The surface that this nanobody covers on its target, a YcgL domain-containing protein from Gammaproteobacteria, is built from helices, loops and a short stretch of strand, and it mixes hydrophobic side chains with polar and charged ones. All structures and binding changes described here are computed, not measured in a laboratory.

Target sequence: MNCYVYKGAKKDDYYLFLPDEFEESAPPAALPEVILQLLGELSLVVEVELTADRKLPQADVSQVIGDIQSQGFYLQMPKKDMRAEEAQYFN

Starting binder: QVQLVESGGGLVQAGDSLRLSCAASGRTFSIKLVAWFRQAPGKEREFVAAIRWISGGTYYADSVRGRFTISKDNAKNTVNLRMNSLKSEDTAIYYCAAFTFNIHSLDGLEELMQYWGQGTQVTVSS

Predicted structure:
């Protein structure tokens, strides 16, 4: 599966994985508006091929493929809140 | 595609209990998470509690942990917030919110909410 990785102008360290390349002025209809508002203008960073044995630095390939197949995108977010279930009690 | 309607707000005295309900309609099978937020006058909206739609996993802000309980009624597609031992600091408009996509971190949860209810006022007098 080919995958196109985008970043948004508004958020550092957030990345959006899409199944198809698109023109910046016409983002995919499958993206929820809140994702577009969160990220701002999208810029292509890299094209990657996802295979079952591909290793990604900050993502599980099976989750990326599963999300793209089920919802049309995968949103990669920073790992700073990796204790989210426990850390919710300290906010 | 999803509509959320809060109910159950009102005027109560400190120490009382109150139950809020968030009724979901429309494409409810798509919901992944429902959360409650609240906004007091002159303050930023803040997270209160959340529940994962399918698994039922729950999350709470520290200010309400042990006093508030979030739950889901699967038969009615309704998420409830039971608020015990209410304090004047709990006075706010309470909003329920939801999103319908997978995410793998809870960072920035408010910014990711796709659907919002209109809110219900809770006023706690001393």
């Amino acid at each position: 599966m080919n995958c196109y990785v985008y970043k948004g102008a508004k958020k550092d360290d957030y990345y959006l994985f899409l199944p198809d390349e698109f023109e910046e002025s016409a983002p995919p209809a499958a993206l929820p508006e809140v994702i577009l508002q969160l990220l701002g203008e999208l810029s292509l960073v890299v094209e990657v091929e996802l295979t079952a044995d591909r290793k990604l630095p900050q993502a599980d390939v099976s989750q990326v493929i599963g999300d793209i197949q089920s919802q049309g995108f995968y949103l990669q977010m920073p790992k700073k809140d990796m204790r989210a279930e426990e850390a919710q009690y300290f906010n | 595609q999803v509509q959320l309607v809060e109910s159950g707000g009102g005027l109560v005295q400190a120490g009382d209990s109150l139950r809020l309900s968030c009724a979901a309609s429309g494409r409810t099978f798509s919901i992944k998470l429902v959360a409650w937020f609240r906004q007091a006058p002159g303050k930023e909206r803040e997270f209160v509690a959340a529940i994962r739609w399918i698994s039922g996993g729950t999350y709470y802000a520290d200010s309400v942990r042990g006093r508030f309980t979030i739950s889901k009624d699967n038969a009615k597609n309704t998420v409830n917030l039971r608020m015990n031992s209410l304090k004047s600091e709990d006075t706010a408009i309470y909003y329920c919110a939801a999103f319908t996509f997978n995410i793998h971190s809870l960072d920035g949860l408010e910014e990711l909410m796709q659907y919002w209810g209109q809110g219900t006022q809770v006023t706690v007098s001393s």

Numbering is sequential along each chain, with no antibody scheme. At the start, binder CDR3 supplies most of the interface, with help from CDR2. Each candidate edits the parent sequence, meaning the best design so far. Edited residues always belong to the binder, and their contact partners to the target.

The first candidate is Phe101His+Asp107Met. In CDR3, Phe101 nestles among target Pro32, Val34, Ile35 and Phe73, while Asp107 hydrogen-bonds to Tyr14 and sits against like-charged Asp81. Placed in the parent sequence, the pair shifts predicted binding unfavorably. No reliable pose emerges, so contacts cannot explain the loss.

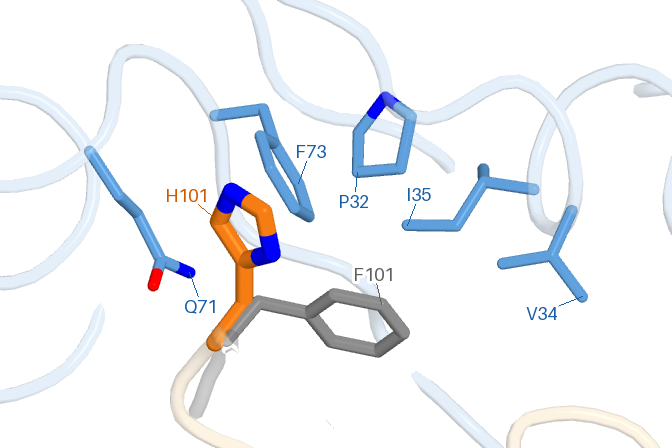
Phe101His near target Pro32, Val34, Ile35 and Phe73, with the old side chain gray, the new one orange and target residues blue. These views use one predicted model apiece and draw its polar contacts as dashes; a bond that most other predictions lack is treated as absent in the text.

Consider Arg52Asn+Tyr59Ala in CDR2, where Arg52 has no steady partner and Tyr59 rests on target Gln88. This pair tends to improve predicted binding and is carried forward. The pose shifts: binder Asn52 and Leu33 meet Tyr89, and Ala59 grazes Glu85 and Tyr89. Smaller side chains may let this target helix settle closer, though neither edit can be credited alone.

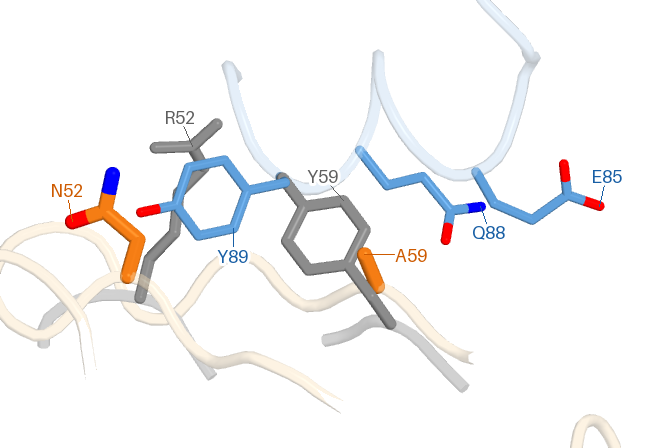
Arg52Asn+Tyr59Ala beside target Glu85, Gln88 and Tyr89.

Ser55Glu+Phe101Gly changes a CDR2 serine that brushes target Tyr89 and removes the ring from the hydrophobic patch around Phe73. Our calculations indicate that the pair disfavors complex formation. Glu55 finds no lasting partner, and Gly101 only skims Gln71 and Phe73, so lost hydrophobic burial is a plausible cause.

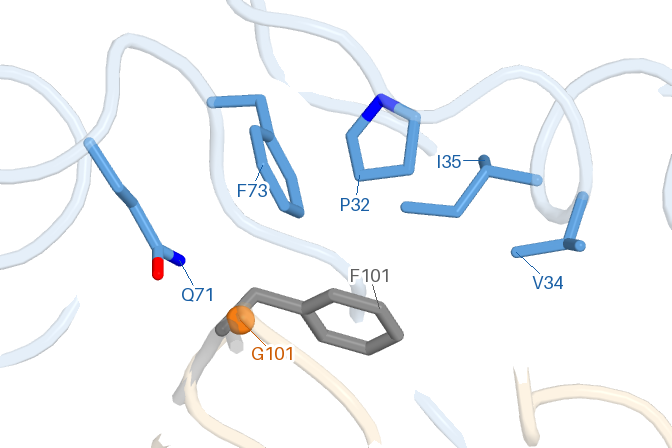
Phe101Gly among target Pro32, Val34, Ile35 and Phe73.

Leu33Lys replaces the CDR1 leucine lying against target Tyr89. The variant's modelled engagement with the target likely fades. Lys33 contacts Phe90 instead, and binder Leu106 loses its packing against Glu86. New hydrogen bonds from CDR2 to the target backbone apparently fail to repay this rearrangement.

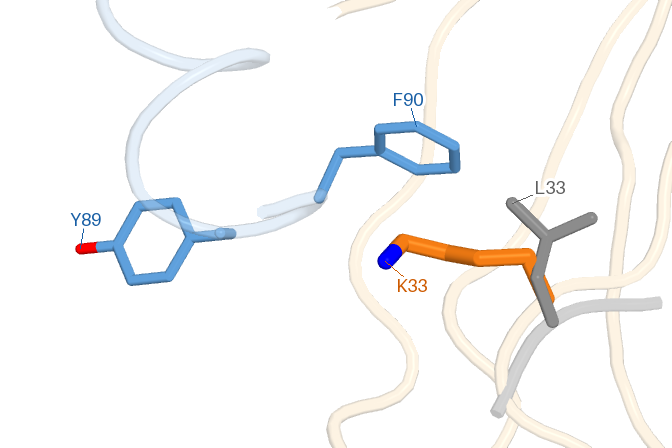
Leu33Lys beside target Tyr89 and Phe90.

Leu33Tyr+Ser105Arg alters the same Tyr89 contact and a CDR3 serine touching target Met77. In the model, this variant engages the target less strongly than the parent sequence does. Tyr33 moves to Phe90, and Arg105 hydrogen-bonds to the backbone of Met77 and Pro78, but binder His104 loses its bond to Gln63. The added bulk may disturb the fit.

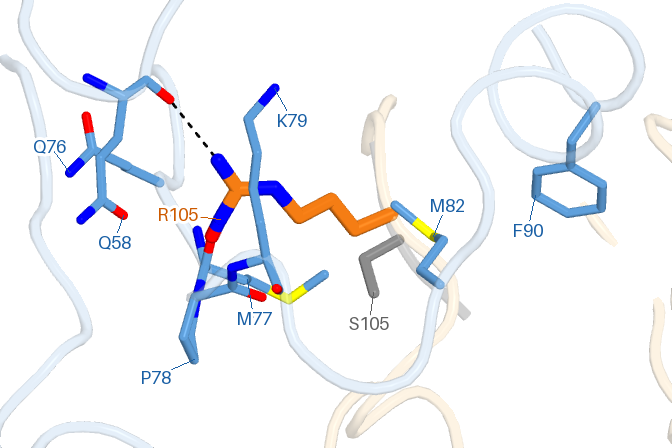
Ser105Arg near target Met77, Pro78 and Lys79.

Gly108Val adds a side chain at a CDR3 position with no steady target contact. Placed in the parent sequence, it shifts predicted binding favorably and is kept. Val108 lies against Tyr14 and Leu38, probably burying hydrophobic surface that glycine leaves uncovered. It may also stiffen the loop.

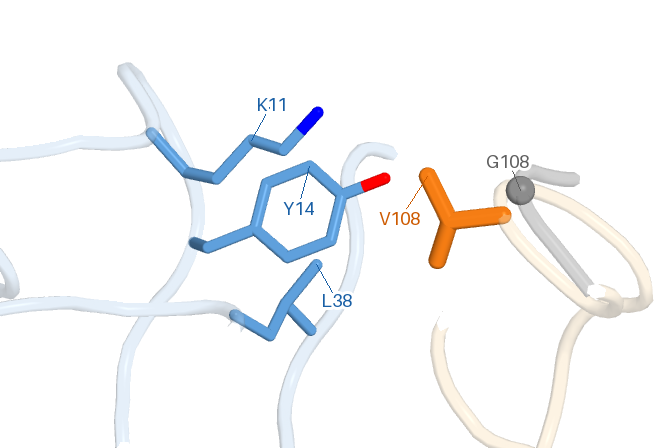
Gly108Val beside target Lys11, Tyr14 and Leu38.

Consider His104Glu+Leu106Trp in CDR3. His104 hydrogen-bonds to target Gln63 and Asp67, and Leu106 sits among Glu86, Tyr89 and Phe90. The pair tends to worsen predicted binding greatly. Glu104 trades both bonds for one to Tyr74, while Trp106 keeps leucine's neighbors but loses a backbone hydrogen bond to Glu86. An acid probably makes a poor partner for Asp67, although the bulky tryptophan may share the blame.

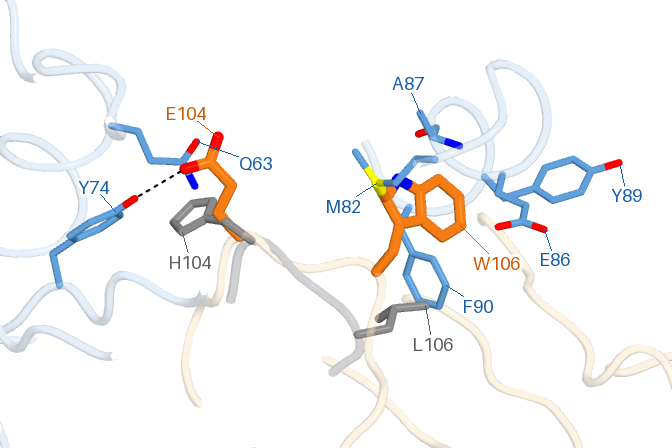
His104Glu+Leu106Trp with target Gln63, Tyr74, Glu86, Tyr89 and Phe90.

Leu33Phe+Ser55Tyr enlarges two residues that touch target Tyr89, the serine only lightly. Our calculations indicate that this disfavors complex formation. Phe33 stays on Tyr89 and Tyr55 reaches Asn91, but binder Asn52 stops packing against Tyr89 and binder Thr58 loses its backbone bond there. Other contacts form, leaving the cause unclear.

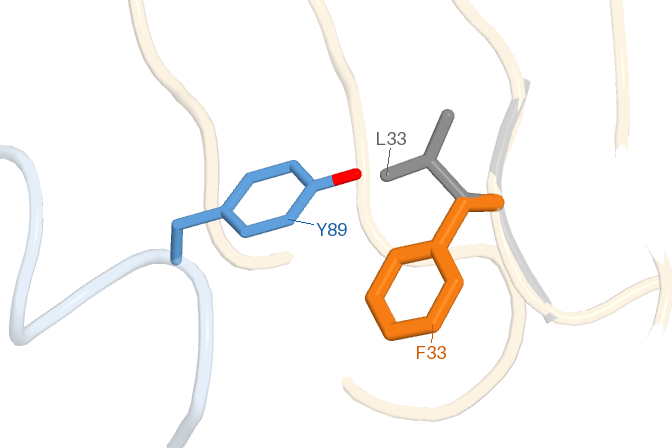
Leu33Phe beside target Tyr89.

Gly57Ser+Phe99Ile changes a CDR2 glycine that grazes target Gln88 and Tyr89, and a CDR3 residue with no steady partner. Modelled engagement likely intensifies, and both edits join the parent sequence. Binder Ser57 and Ala59 now press on Tyr89, and binder Ser105 gains a hydrogen bond to Glu86. A snugger seat for Tyr89 may explain the gain, though Ile99, still without a partner, could help by shaping the loop.

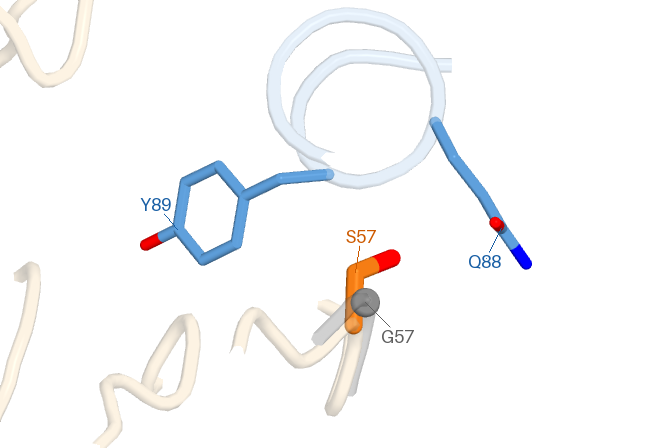
Gly57Ser beside target Gln88 and Tyr89.

Ile103Trp+Ser105Tyr puts large rings into CDR3, where Ile103 skims target Phe90 and Ser105 bridges Met77 and Glu86. The variant is predicted to engage far less strongly than the parent sequence. Both rings find contacts around Leu75 and Met77, but the pose shifts, and binder Leu33, Asn52 and Ser57 slide from Tyr89 to Phe90. The new contacts seem to cost a better arrangement.

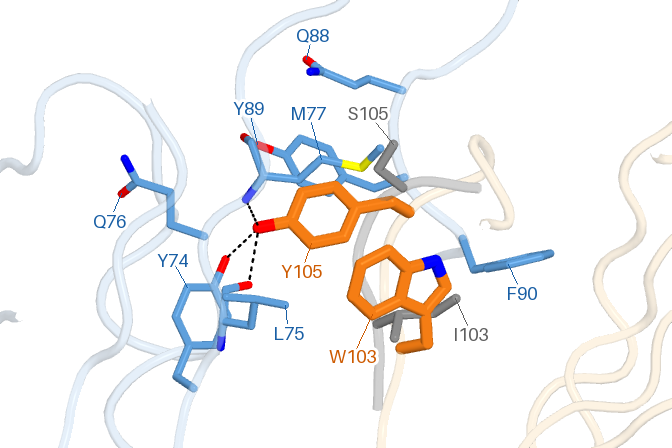
Ile103Trp+Ser105Tyr with target Tyr74, Leu75, Met77, Tyr89 and Phe90.

Asn52Arg+Glu110Leu restores arginine at a position touching target Tyr89 and replaces a CDR3 glutamate with no steady contact. In the parent sequence, the pair shifts predicted binding very unfavorably. Neither new residue holds the target, and binder Leu33 and Ser57 leave Tyr89 as the pose moves. Arginine may be too long here, consistent with the earlier gain, but it is not tested alone.

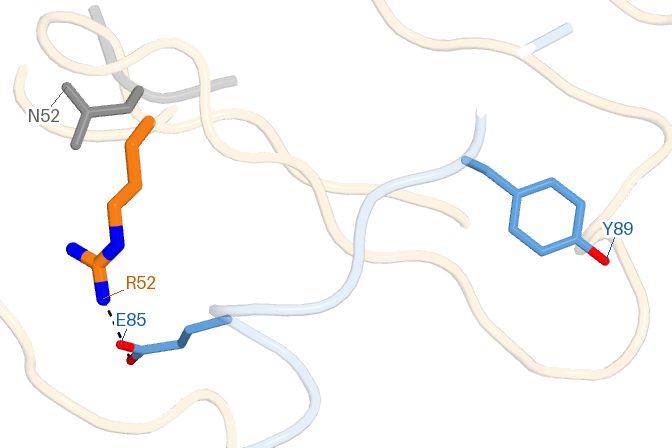
Asn52Arg near target Glu85 and Tyr89.

Consider Asn52Ser+Leu112Asp, which changes that Tyr89 contact and a CDR3 leucine resting on target Met77. It tends to worsen predicted binding sharply. Asp112 hydrogen-bonds to Tyr14 and still touches Met77, but Ser52 has no partner and the shifted binder loses packing around Tyr89. A charge in hydrophobic surroundings and the loss of asparagine could both contribute.

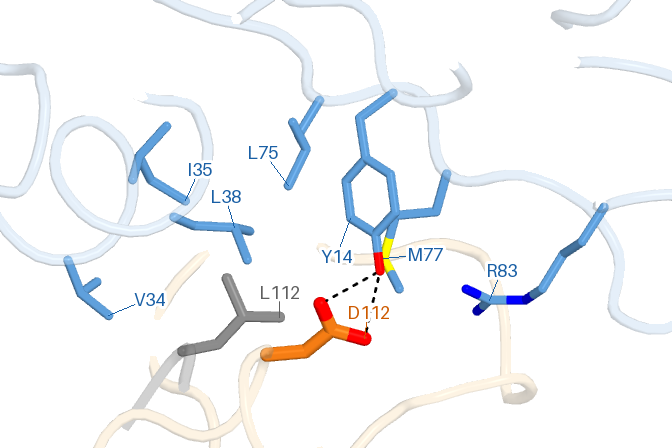
Leu112Asp among target Tyr14, Leu38, Leu75 and Met77.

Phe101Trp+Leu106Gln edits the ring in the target's Phe73 patch and the leucine against Glu86, Tyr89 and Phe90. Our calculations indicate that the pair strongly disfavors complex formation. Trp101 stays in the patch, exchanging Val34 for Leu75, while Gln106 loses contact and the pose shifts. Polar glutamine probably suits the aromatic rings poorly, but tryptophan's role cannot be separated.

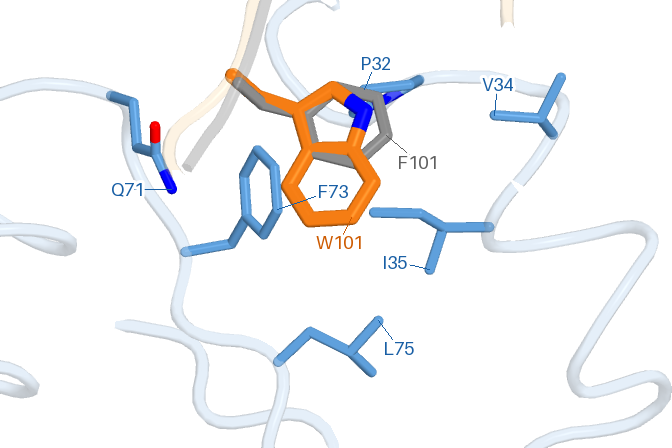
Phe101Trp among target Pro32, Val34, Ile35, Phe73 and Leu75.

Phe101Ser changes only the residue contacting target Pro32, Val34, Ile35 and Phe73. Modelled engagement likely fades steeply. No dependable pose remains to inspect, but this single edit suggests that the ring is a hydrophobic anchor, in line with the other candidates that replace it.

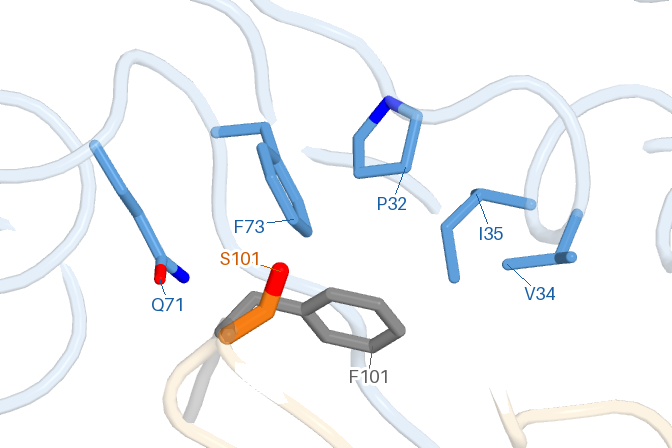
Phe101Ser near target Pro32, Val34, Ile35 and Phe73.

Asn102Ser shortens a CDR3 residue that hydrogen-bonds to target Asp67 and, through its backbone, to Gln71. The variant is predicted to engage about as strongly as the parent sequence, which stays unchanged. Ser102 keeps only the backbone bond, suggesting that this position's link to Asp67 is dispensable or offset by packing gained elsewhere.

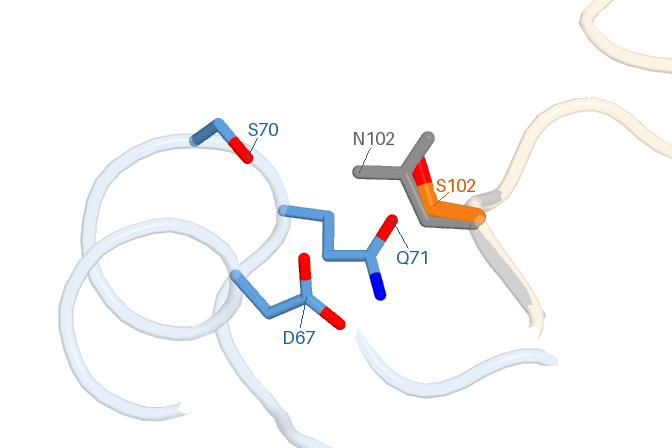
Asn102Ser beside target Asp67, Ser70 and Gln71.

Ile51Arg+Asp107Tyr replaces a CDR2 residue brushing target Tyr89 and the aspartate bonded to Tyr14. Placed in the parent sequence, the pair shifts computed binding very unfavorably. Arg51 has no steady partner, Tyr107 turns to Met82 and Glu86, and binder Leu33 and Asn52 lose Tyr89. Either the missing Tyr14 bond or a disturbed CDR2 could be responsible.

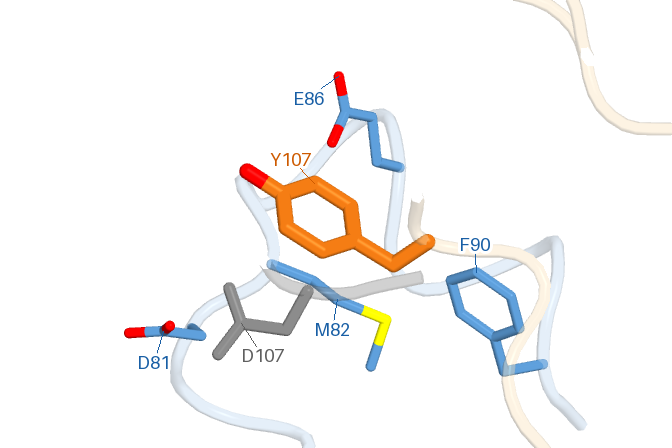
Asp107Tyr near target Asp81, Met82, Glu86 and Phe90, with the old binder laid onto the new pose.

Consider Ser105Gly, which strips away the side chain touching target Met77 and hydrogen-bonding to Glu86. It tends to worsen predicted binding. Gly105 makes only glancing contacts, and binder Leu106 loses its backbone bond to Glu86. Serine's hydroxyl probably helps hold the loop against that helix.

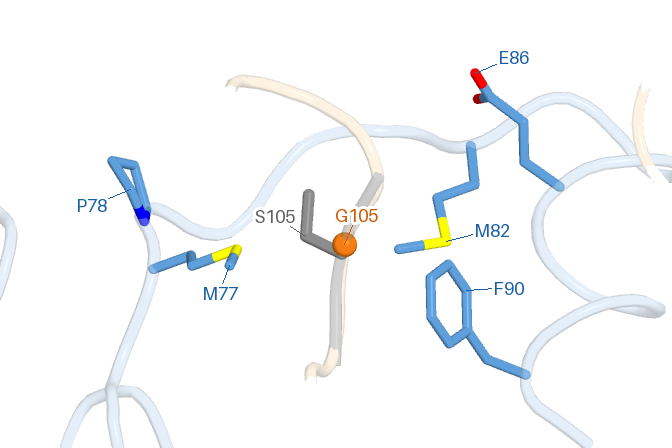
Ser105Gly among target Met77, Met82, Glu86 and Phe90.

Leu112Ala trims the leucine lying on target Met77. Our calculations indicate that it strongly disfavors complex formation. Ala112 merely grazes Val34, and binder His104 loses its bond to Gln63. With no charge introduced, the result suggests that leucine's hydrophobic bulk itself matters.

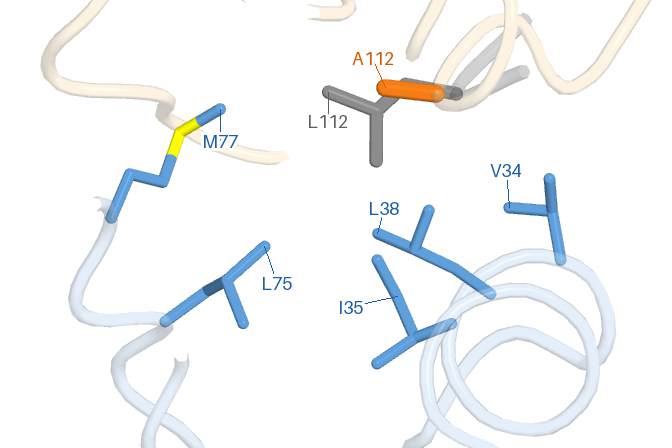
Leu112Ala among target Val34, Leu38, Leu75 and Met77.

Asn102Ser+Ser105Arg changes the side chains bonded to target Asp67 and Glu86, respectively. Modelled engagement likely fades severely. Arg105 reaches the backbone of Pro78 but lacks the Glu86 bond, and the pose shifts, pulling binder Leu33, Asn52 and Ser57 off Tyr89. Since Asn102Ser alone is about neutral, arginine is the likelier cause, perhaps because it cannot fit where serine does.

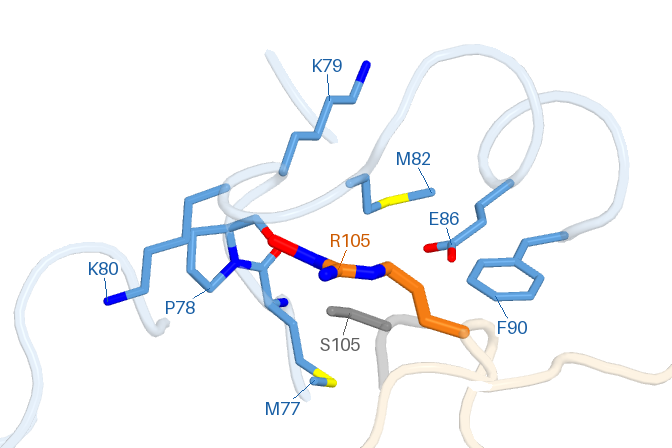
Ser105Arg near target Met77, Pro78, Met82 and Glu86.

The best design overall carries Arg52Asn+Gly57Ser+Tyr59Ala+Phe99Ile+Gly108Val. It is predicted to bind far better than the starting binder, with a confidently modelled interface.

Final binder: QVQLVESGGGLVQAGDSLRLSCAASGRTFSIKLVAWFRQAPGKEREFVAAINWISGSTAYADSVRGRFTISKDNAKNTVNLRMNSLKSEDTAIYYCAAITFNIHSLDVLEELMQYWGQGTQVTVSS

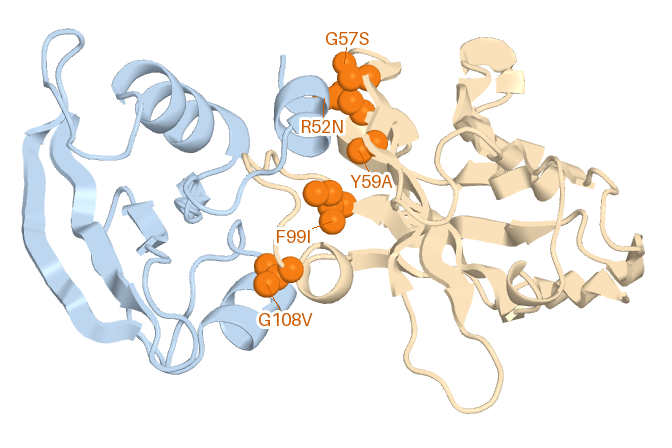
The whole final complex, with the target pale blue, the binder pale orange and side chains that differ from the start as orange spheres.

Against this target, the predictions favor a CDR3 with well-fitted hydrophobic side chains: phenylalanine at binder position 101 for the patch around target Phe73, leucine at 112 for Met77, and valine at 108 for Tyr14 and Leu38. They also favor a small hydrogen-bonding serine at 105, facing Glu86. Single edits support each of these choices. Paired edits give weaker support to binder Leu106 against Tyr89 and Phe90, His104 bonded to Gln63 and Asp67, and Asp107 bonded to Tyr14. Position 102 accepts asparagine or serine. Salt bridges from binder Arg65 to Glu85 and binder Glu111 to Lys11 appear in the model but are untested.

In CDR1 and CDR2, the predictions favor a compact seat for target Tyr89, made from binder Leu33, Asn52, Ser57 and Ala59. They argue against shrinking the hydrophobic anchors or making them polar, placing lysine at 33, and, less certainly, putting an acid at 104 or bulky residues at 33, 52 or 105. Above all, they disfavor new contacts that come at the price of pulling the binder off Tyr89.